Side-chain requirements of a nanobody directed at a protein adenylyltransferase

The site on this Thermoactinomycetaceae protein adenylyltransferase posed a problem of mixed chemistry. Its helices and loops placed hydrophobic side chains among charges of both signs and exposed backbone, so a binder had to cover nonpolar surface while satisfying the polar groups around it. All structures and effects on binding described here were computed with a model, and none was measured.

The target sequence was: MTSKRLVQLMESPILGHFDLLHLQRIHWYLFQDVYEWAGQLRTETISKPPTVFCLPYFLRPQAERIFAELRSERYLTGLDAESFSDRAAYYLAEINMLHPFREGNGRAQREFIRCLGLNTGYEIDWYALDADAMLEAMIESAHRSRAKLVRMIQISLANEKPNAELIRFYRRN

The starting nanobody was: DVQLQASGGGSVQAGGSLRLSCVASQNIFNFYGIGWYRQVPGSQRERVALIHGDKIVYAGSVEGRFTISRDNAKNSIYLQMNNLKPEDSAVYYCRAVLNRIYWGQGTQVTVSS

Structure prediction before any mutation:
């Protein structure tokens, strides 16, 4: 179910303004047949030890901070591959610490970042990455350094320079 | 600084084979990812094959025909290209990720019909 919906999104990604609503729509699409609460922000405190995620009370204010910063960086447009990878890793790590849903955060946030990449002309191929290495990079980004997560995104890029065809593909949907 | 030196390109007829080699100036054991890209004039470089840990990924257009491999002892990366087609004609580049992205010099592959 969710795997089929991820494949469908590769052909028809969800458009949006790269804000919390956009992330919620992605989560709803992915999990609409799995969770009654798909697309809804959690009201529970959650953790995956040793990581403690954003308290529910702060979800909206912290989301507003994160996405306002993304907007102020013009949604990462105009960056070379190394700079894009560094900034995309920053936002992926920040959204991961937000962890706005009860479950399914990883897939929703990766799809959100993939859409961000397409809008900038970069194709991120999450399938090319080893799942355990990616998990380790995400954990390290929360506690030590984003360096490994930056490397994962660098590895995942299918193209060297912004590709106008990817931008047109994304925006026509 | 990492230097990558690609070789093994050449001209072959459709259906032929070539083997590309890329030698790194230092130990490749700790590299996060190693791959081959290709570029046709007027286009961007495209990923052809990637090794990341135990994971290997190919572009759909080359799957089943191309095989990427590594030899850590020789600090080398290879691309075996079988059943070559005219559309495989391009400059081929090796690429490595360590502390940043490193590119080799290209090697020309030309496949005549």
């Amino acid at each position: 179910m969710t795997s089929k919906r991820l494949v469908q999104l590769m052909e028809s990604p969800i458009l949006g303004h790269f804000d919390l609503l956009h992330l919620q729509r992605i989560h709803w699409y992915l999990f609409q047949d799995v969770y009654e609460w798909a697309g809804q922000l959690r009201t529970e405190t959650i953790s995956k030890p040793p990581t403690v995620f954003c308290l529910p009370y702060f979800l909206r204010p912290q989301a507003e901070r994160i996405f306002a910063e993304l907007r102020s960086e013009r949604y990462l447009t105009g960056l070379d591959a190394e700079s894009f990878s560094d900034r995309a890793a920053y936002y992926l790590a920040e959204i991961n610490m937000l962890h706005p849903f009860r479950e399914g955060n990883g897939r929703a946030q990766r799809e959100f970042i993939r859409c961000l990449g397409l809008n900038t002309g970069y194709e991120i191929d999450w399938y090319a990455l080893d799942a355990d290495a990616m998990l380790e990079a995400m954990i390290e980004s929360a506690h030590r350094s984003r360096a490994k997560l930056v490397r994962m995104i660098q590895i995942s890029l299918a193209n060297e320079k912004p590709n106008a065809e990817l931008i047109r593909f994304y925006r026509r949907n | 600084d990492v230097q990558l030196q690609a070789s093994g390109g050449g001209s072959v007829q459709a259906g032929g084979s070539l083997r590309l080699s890329c030698v790194a100036s230092q130990n490749i054991f700790n590299f996060y990812g190693i791959g081959w890209y290709r570029q046709v004039p007027g286009s961007q470089r495209e990923r052809v094959a990637l090794i990341h840990g135990d994971k290997i990924v190919y572009a759909g257009s080359v799957e089943g025909r191309f095989t990427i491999s590594r030899d850590n002892a020789k600090n080398s990366i290879y691309l075996q290209m079988n059943n070559l087609k005219p559309e495989d004609s391009a400059v081929y580049y090796c690429r490595a990720v360590l502390n940043r992205i490193y590119w080799g010099q290209g090697t020309q592959v030309t496949v005549s019909s």

Residues were numbered sequentially along each chain, without an antibody numbering scheme. Every substitution was made in the nanobody, and each mutant was compared with the current lead, initially the starting design.

Phenylalanine in place of Lys55, in CDR2, ranked far worse. The lysine had rested against target Tyr127 and Ala128 and hydrogen-bonded to the Tyr127 backbone. The mutant could not be placed reliably, but a rigid ring with no donor was probably a poor match for this loop.

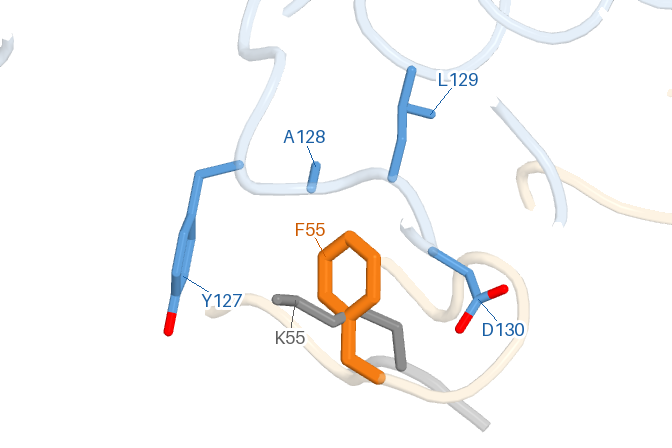
Phenylalanine (orange) in place of Lys55 (gray), overlaid on the lead's pose, with target Tyr127 to Asp130 in blue. Throughout, dashed lines are the polar contacts of just the one model drawn; the text follows the consensus of the predictions, so the two can differ.

Alanine at the same position also ranked far lower, and its binding mode was uncertain. Since both a small and a large nonpolar residue fared badly, the likelier cause was loss of the lysine's reach and charge, rather than crowding.

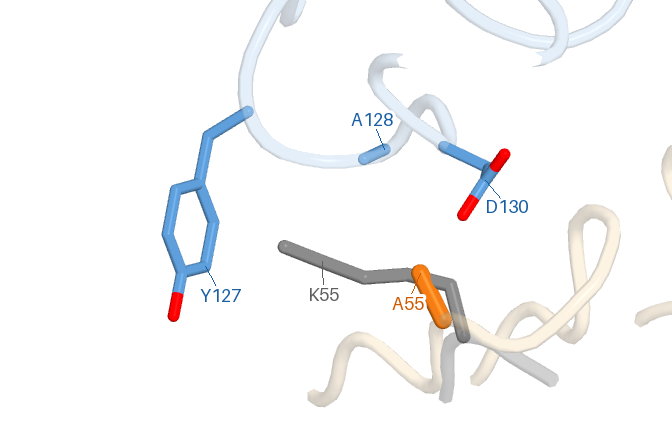
Alanine in place of Lys55, overlaid on the lead's pose, with target Tyr127, Ala128 and Asp130.

With threonine in place of Tyr32 and proline in place of Gly33 in CDR1, plus glutamine in place of Leu98 in CDR3, predicted affinity was much lower. Tyr32 had covered target Arg151 and Ile155, while Gly33 had grazed that isoleucine and Leu98 that arginine. No dependable complex emerged, and the loss could not be assigned to one substitution.

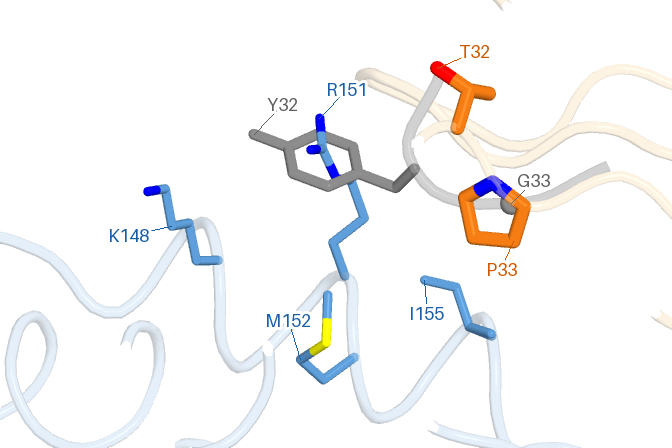
Threonine and proline in place of Tyr32 and Gly33, with target Arg151, Met152 and Ile155.

Methionine in place of Gly33, alone, was computed to be highly unfavorable. The glycine had lain just within reach of target Ile155, so there may have been no room for a side chain, although the mutant's own contacts were unresolved.

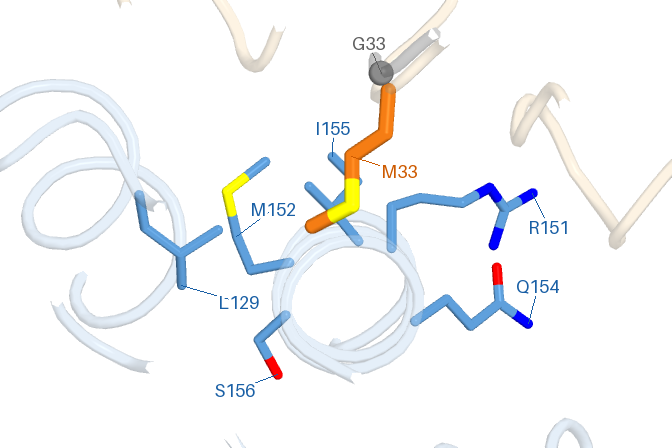
Methionine in place of Gly33, overlaid on the lead's pose, with target Arg151, Met152 and Ile155.

A mutant carrying tryptophan in place of Val57, leucine in place of Arg95 and isoleucine in place of Val97 ranked far worse. In CDR2, Val57 had touched target Ala128. In CDR3, Arg95 had hydrogen-bonded to the backbone of target Gln154, and Val97 had lain against target Arg151 and Ile155. Without a trustworthy structure, added bulk and the loss of a donor were both plausible causes.

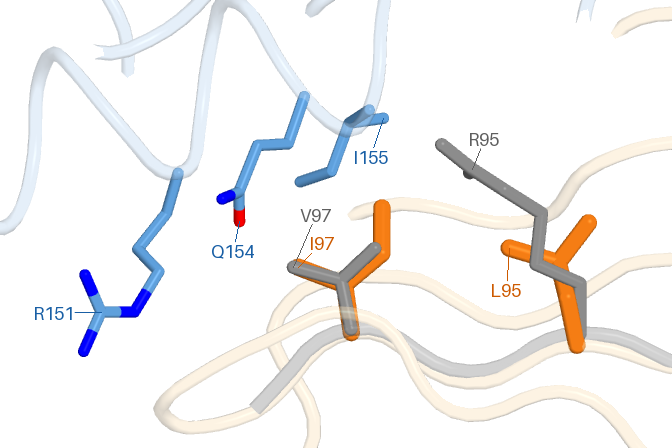
Isoleucine and leucine in place of Val97 and Arg95, overlaid on the lead's pose, with target Arg151, Gln154 and Ile155.

Threonine in place of Arg95 was by itself expected to give a much weaker binder. Its position on the target was ill defined, but threonine was presumably too short to reproduce the arginine's bond to the target Gln154 backbone.

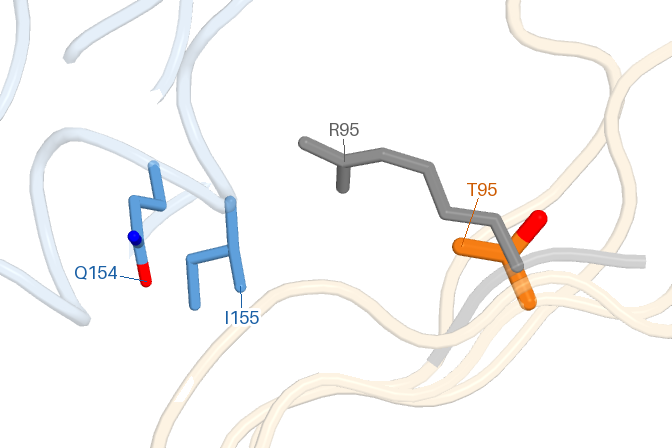
Threonine in place of Arg95, with target Gln154 and Ile155.

Tryptophan in place of Tyr32, alanine in place of Val57 and isoleucine in place of Leu98 together ranked lower. They enlarged the ring that had met target Arg151 and Ile155, shortened the side chain on target Ala128, and reshaped a marginal neighbor of that arginine. The new contacts were too uncertain to explain the decline.

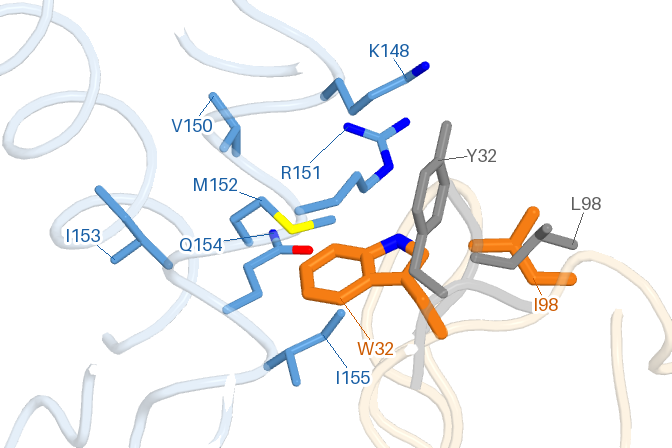
Tryptophan and isoleucine in place of Tyr32 and Leu98, overlaid on the lead's pose, with target Arg151, Met152 and Ile155.

With tryptophan in place of both Arg95 and Val97, predicted affinity was far lower. No reliable arrangement replaced their contacts with target Arg151, Gln154 and Ile155. Two indole rings may have been more than the space against this helix could hold.

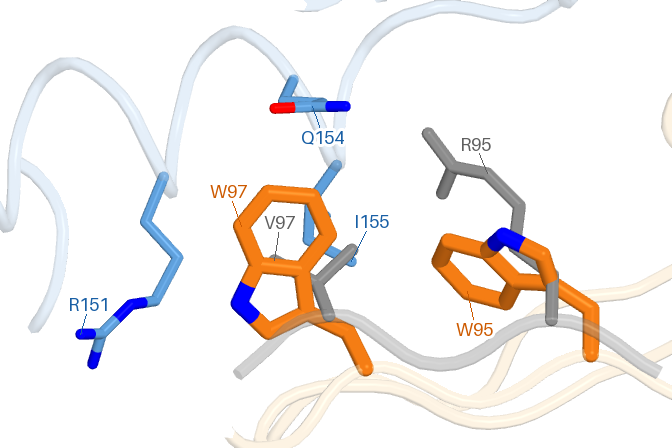
Tryptophans in place of Arg95 and Val97, with target Arg151, Gln154 and Ile155.

Glutamine in place of Arg100, in CDR3, ranked far worse. The arginine had only brushed target Glu82, Arg151 and Gln154, and the mutant had no settled pose, so contacts did not account for so large an effect. Lost attraction to the target glutamate was one possibility.

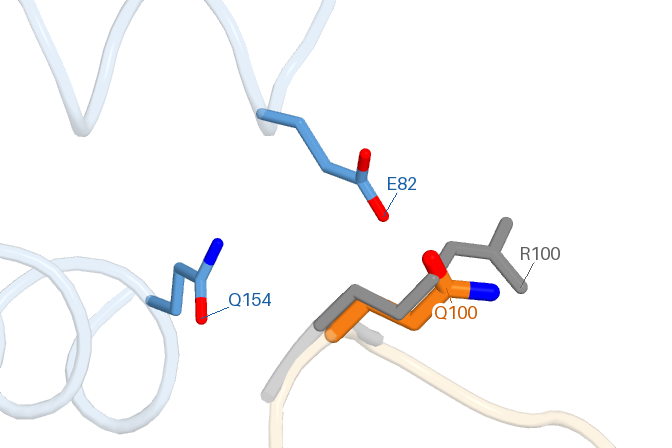
Glutamine in place of Arg100, with target Glu82 and Gln154.

Serine in place of Arg95 was computed to be strongly unfavorable, and left the complex poorly defined. Like the other replacements at this position, it lacked the long, cationic side chain that seemed suited to bonding with the target Gln154 backbone.

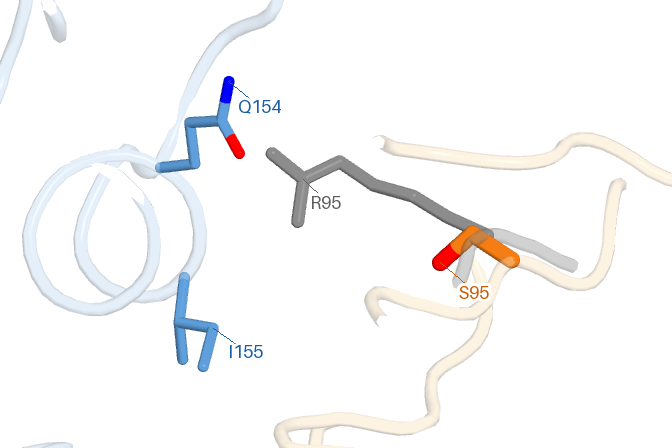
Serine in place of Arg95, with target Gln154 and Ile155.

Lysines in place of Gly53 and Asp54, in CDR2, ranked better, and this mutant became the current lead. Neither original residue had made a persistent contact. Lys53 now lay against target Asp130 and Ala133, while Lys54 skimmed target Asp130 and Asp132. A more positive loop probably complemented this acidic patch, though the two contributions were not separated.

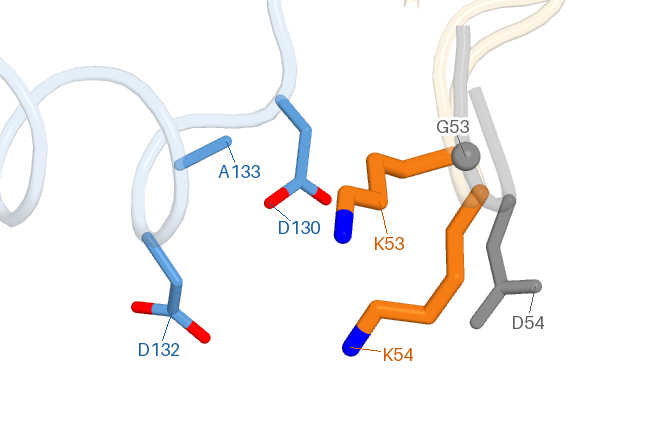
Lysines in place of Gly53 and Asp54, with target Asp130, Asp132 and Ala133.

On that background, tyrosine in place of Gly33 ranked far lower. The glycine's light contact with target Ile155 gave way to no credible binding geometry. Together with the methionine and proline mutants, this suggested a need for glycine's small size or backbone freedom.

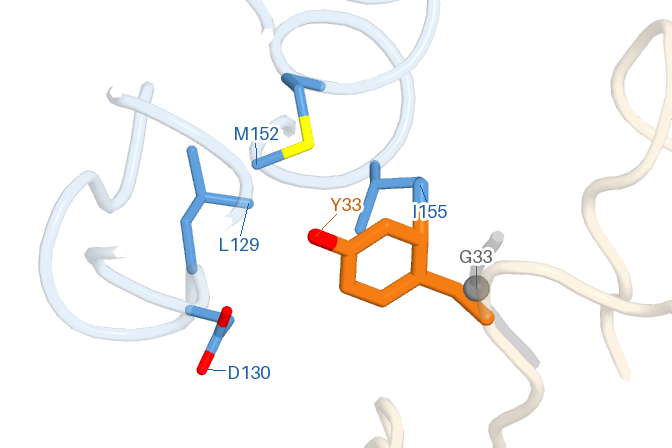
Tyrosine in place of Gly33, with target Leu129, Met152 and Ile155.

Aspartate in place of Tyr32 was expected to give a stronger binder and was carried forward. The tyrosine's packing against target Arg151 and Ile155 was exchanged for a salt bridge with that arginine. Pairing the charge was apparently worth more than covering it with a ring.

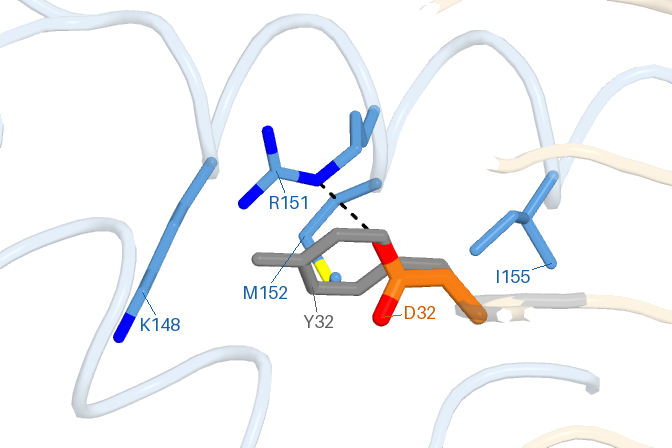
Aspartate in place of Tyr32, with target Lys148, Arg151 and Ile155.

Phenylalanine in place of Val97 ranked worse than the current lead. It met target Arg151, Gln154 and Ile155, as the valine had, but the nanobody's framework residues Tyr37, Gln44 and Arg45 lost hydrogen bonds to the backbone of target Leu157, Pro162 and Glu160, respectively. The larger ring may have shifted the nanobody, preserving local contacts at the expense of distant ones.

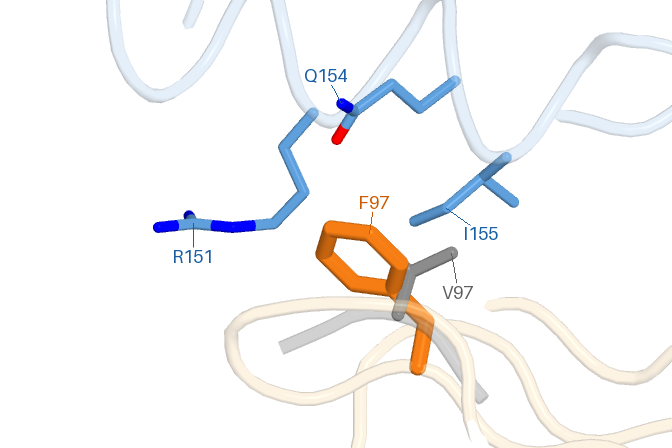
Phenylalanine in place of Val97, with target Arg151, Gln154 and Ile155.

Asparagine in place of His52, in CDR2, gave a much lower predicted affinity. The histidine had nestled among target Leu129, Asp130, Met152 and Ile155 and hydrogen-bonded to the Asp130 backbone. Asparagine kept only the isoleucine contact and bonded instead to the target Ala128 backbone. Elsewhere, nanobody Asp32 gained packing against target Arg151 and Ile155, and Leu98 gained a backbone hydrogen bond to that arginine, but these evidently did not make up for the ring.

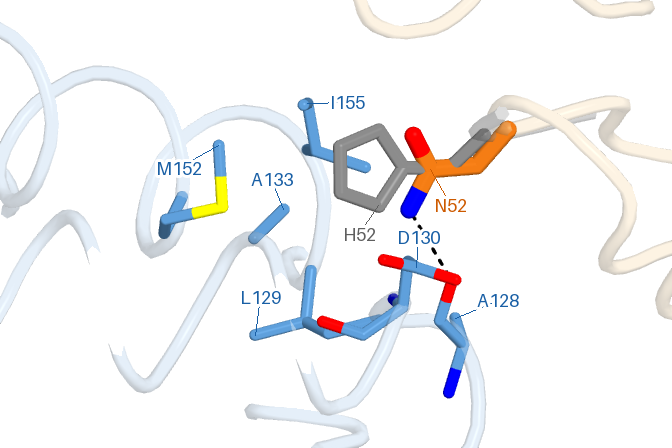
Asparagine in place of His52, with target Ala128, Leu129, Asp130, Met152 and Ile155.

Leucine in place of Phe29, glutamate in place of Asp32 and lysine in place of Leu98 together ranked higher, and all were retained. Position 29, in CDR1, had no lasting contact before or after. Glu32 kept the salt bridge to target Arg151 and added packing against target Arg151, Met152 and Ile155, plausibly through its extra methylene. Lys98 hydrogen-bonded through its backbone to the same arginine, which the leucine had scarcely reached. No single substitution could be credited.

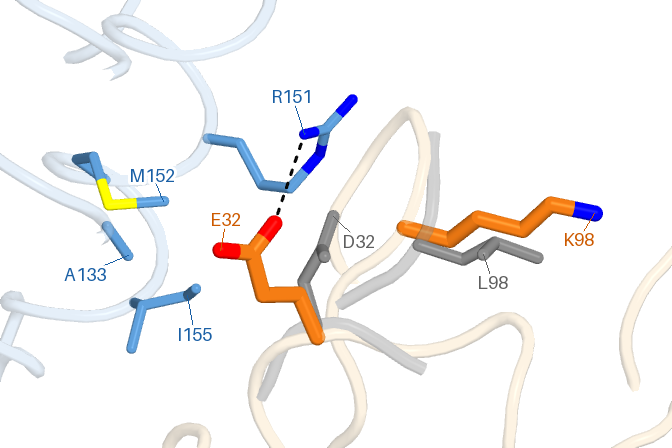
Glutamate and lysine in place of Asp32 and Leu98, with target Arg151, Met152 and Ile155.

This mutant was the best overall and ranked far better than the starting design, with a confidently predicted interface. It differed from the start by Leu29, Glu32, Lys53, Lys54 and Lys98.

Its sequence was: DVQLQASGGGSVQAGGSLRLSCVASQNILNFEGIGWYRQVPGSQRERVALIHKKKIVYAGSVEGRFTISRDNAKNSIYLQMNNLKPEDSAVYYCRAVKNRIYWGQGTQVTVSS

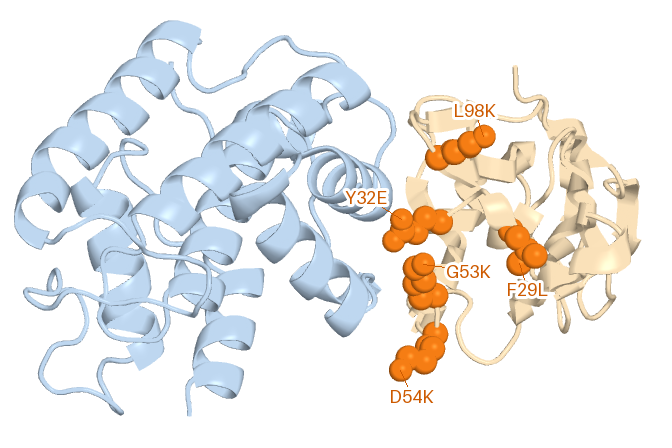
The final complex, with the target pale blue, the nanobody pale orange and the substituted side chains as orange spheres.

Taken together, the predictions favored a close fit around target Ile155, supplied by nanobody Leu50, His52 and Val97, with complementary charges nearby. These were an acidic residue at position 32 for target Arg151, lysines at 53 and 54 for the patch around target Asp130, and Arg100, which formed a salt bridge with target Glu82 in the final model. Long, cationic donors were preferred at 55 and 95, where they bonded to target backbone. The unvaried framework residues Tyr37, Gln44, Arg45, Arg47 and Trp103 held the target loop from Leu157 to Pro162, with the two arginines also pairing with target Glu160 and Asp125. The predictions weighed against adding a side chain at 33, placing an aromatic ring at 97, exchanging His52 for a smaller amide, and removing the positive charge at 55, 95 or 100.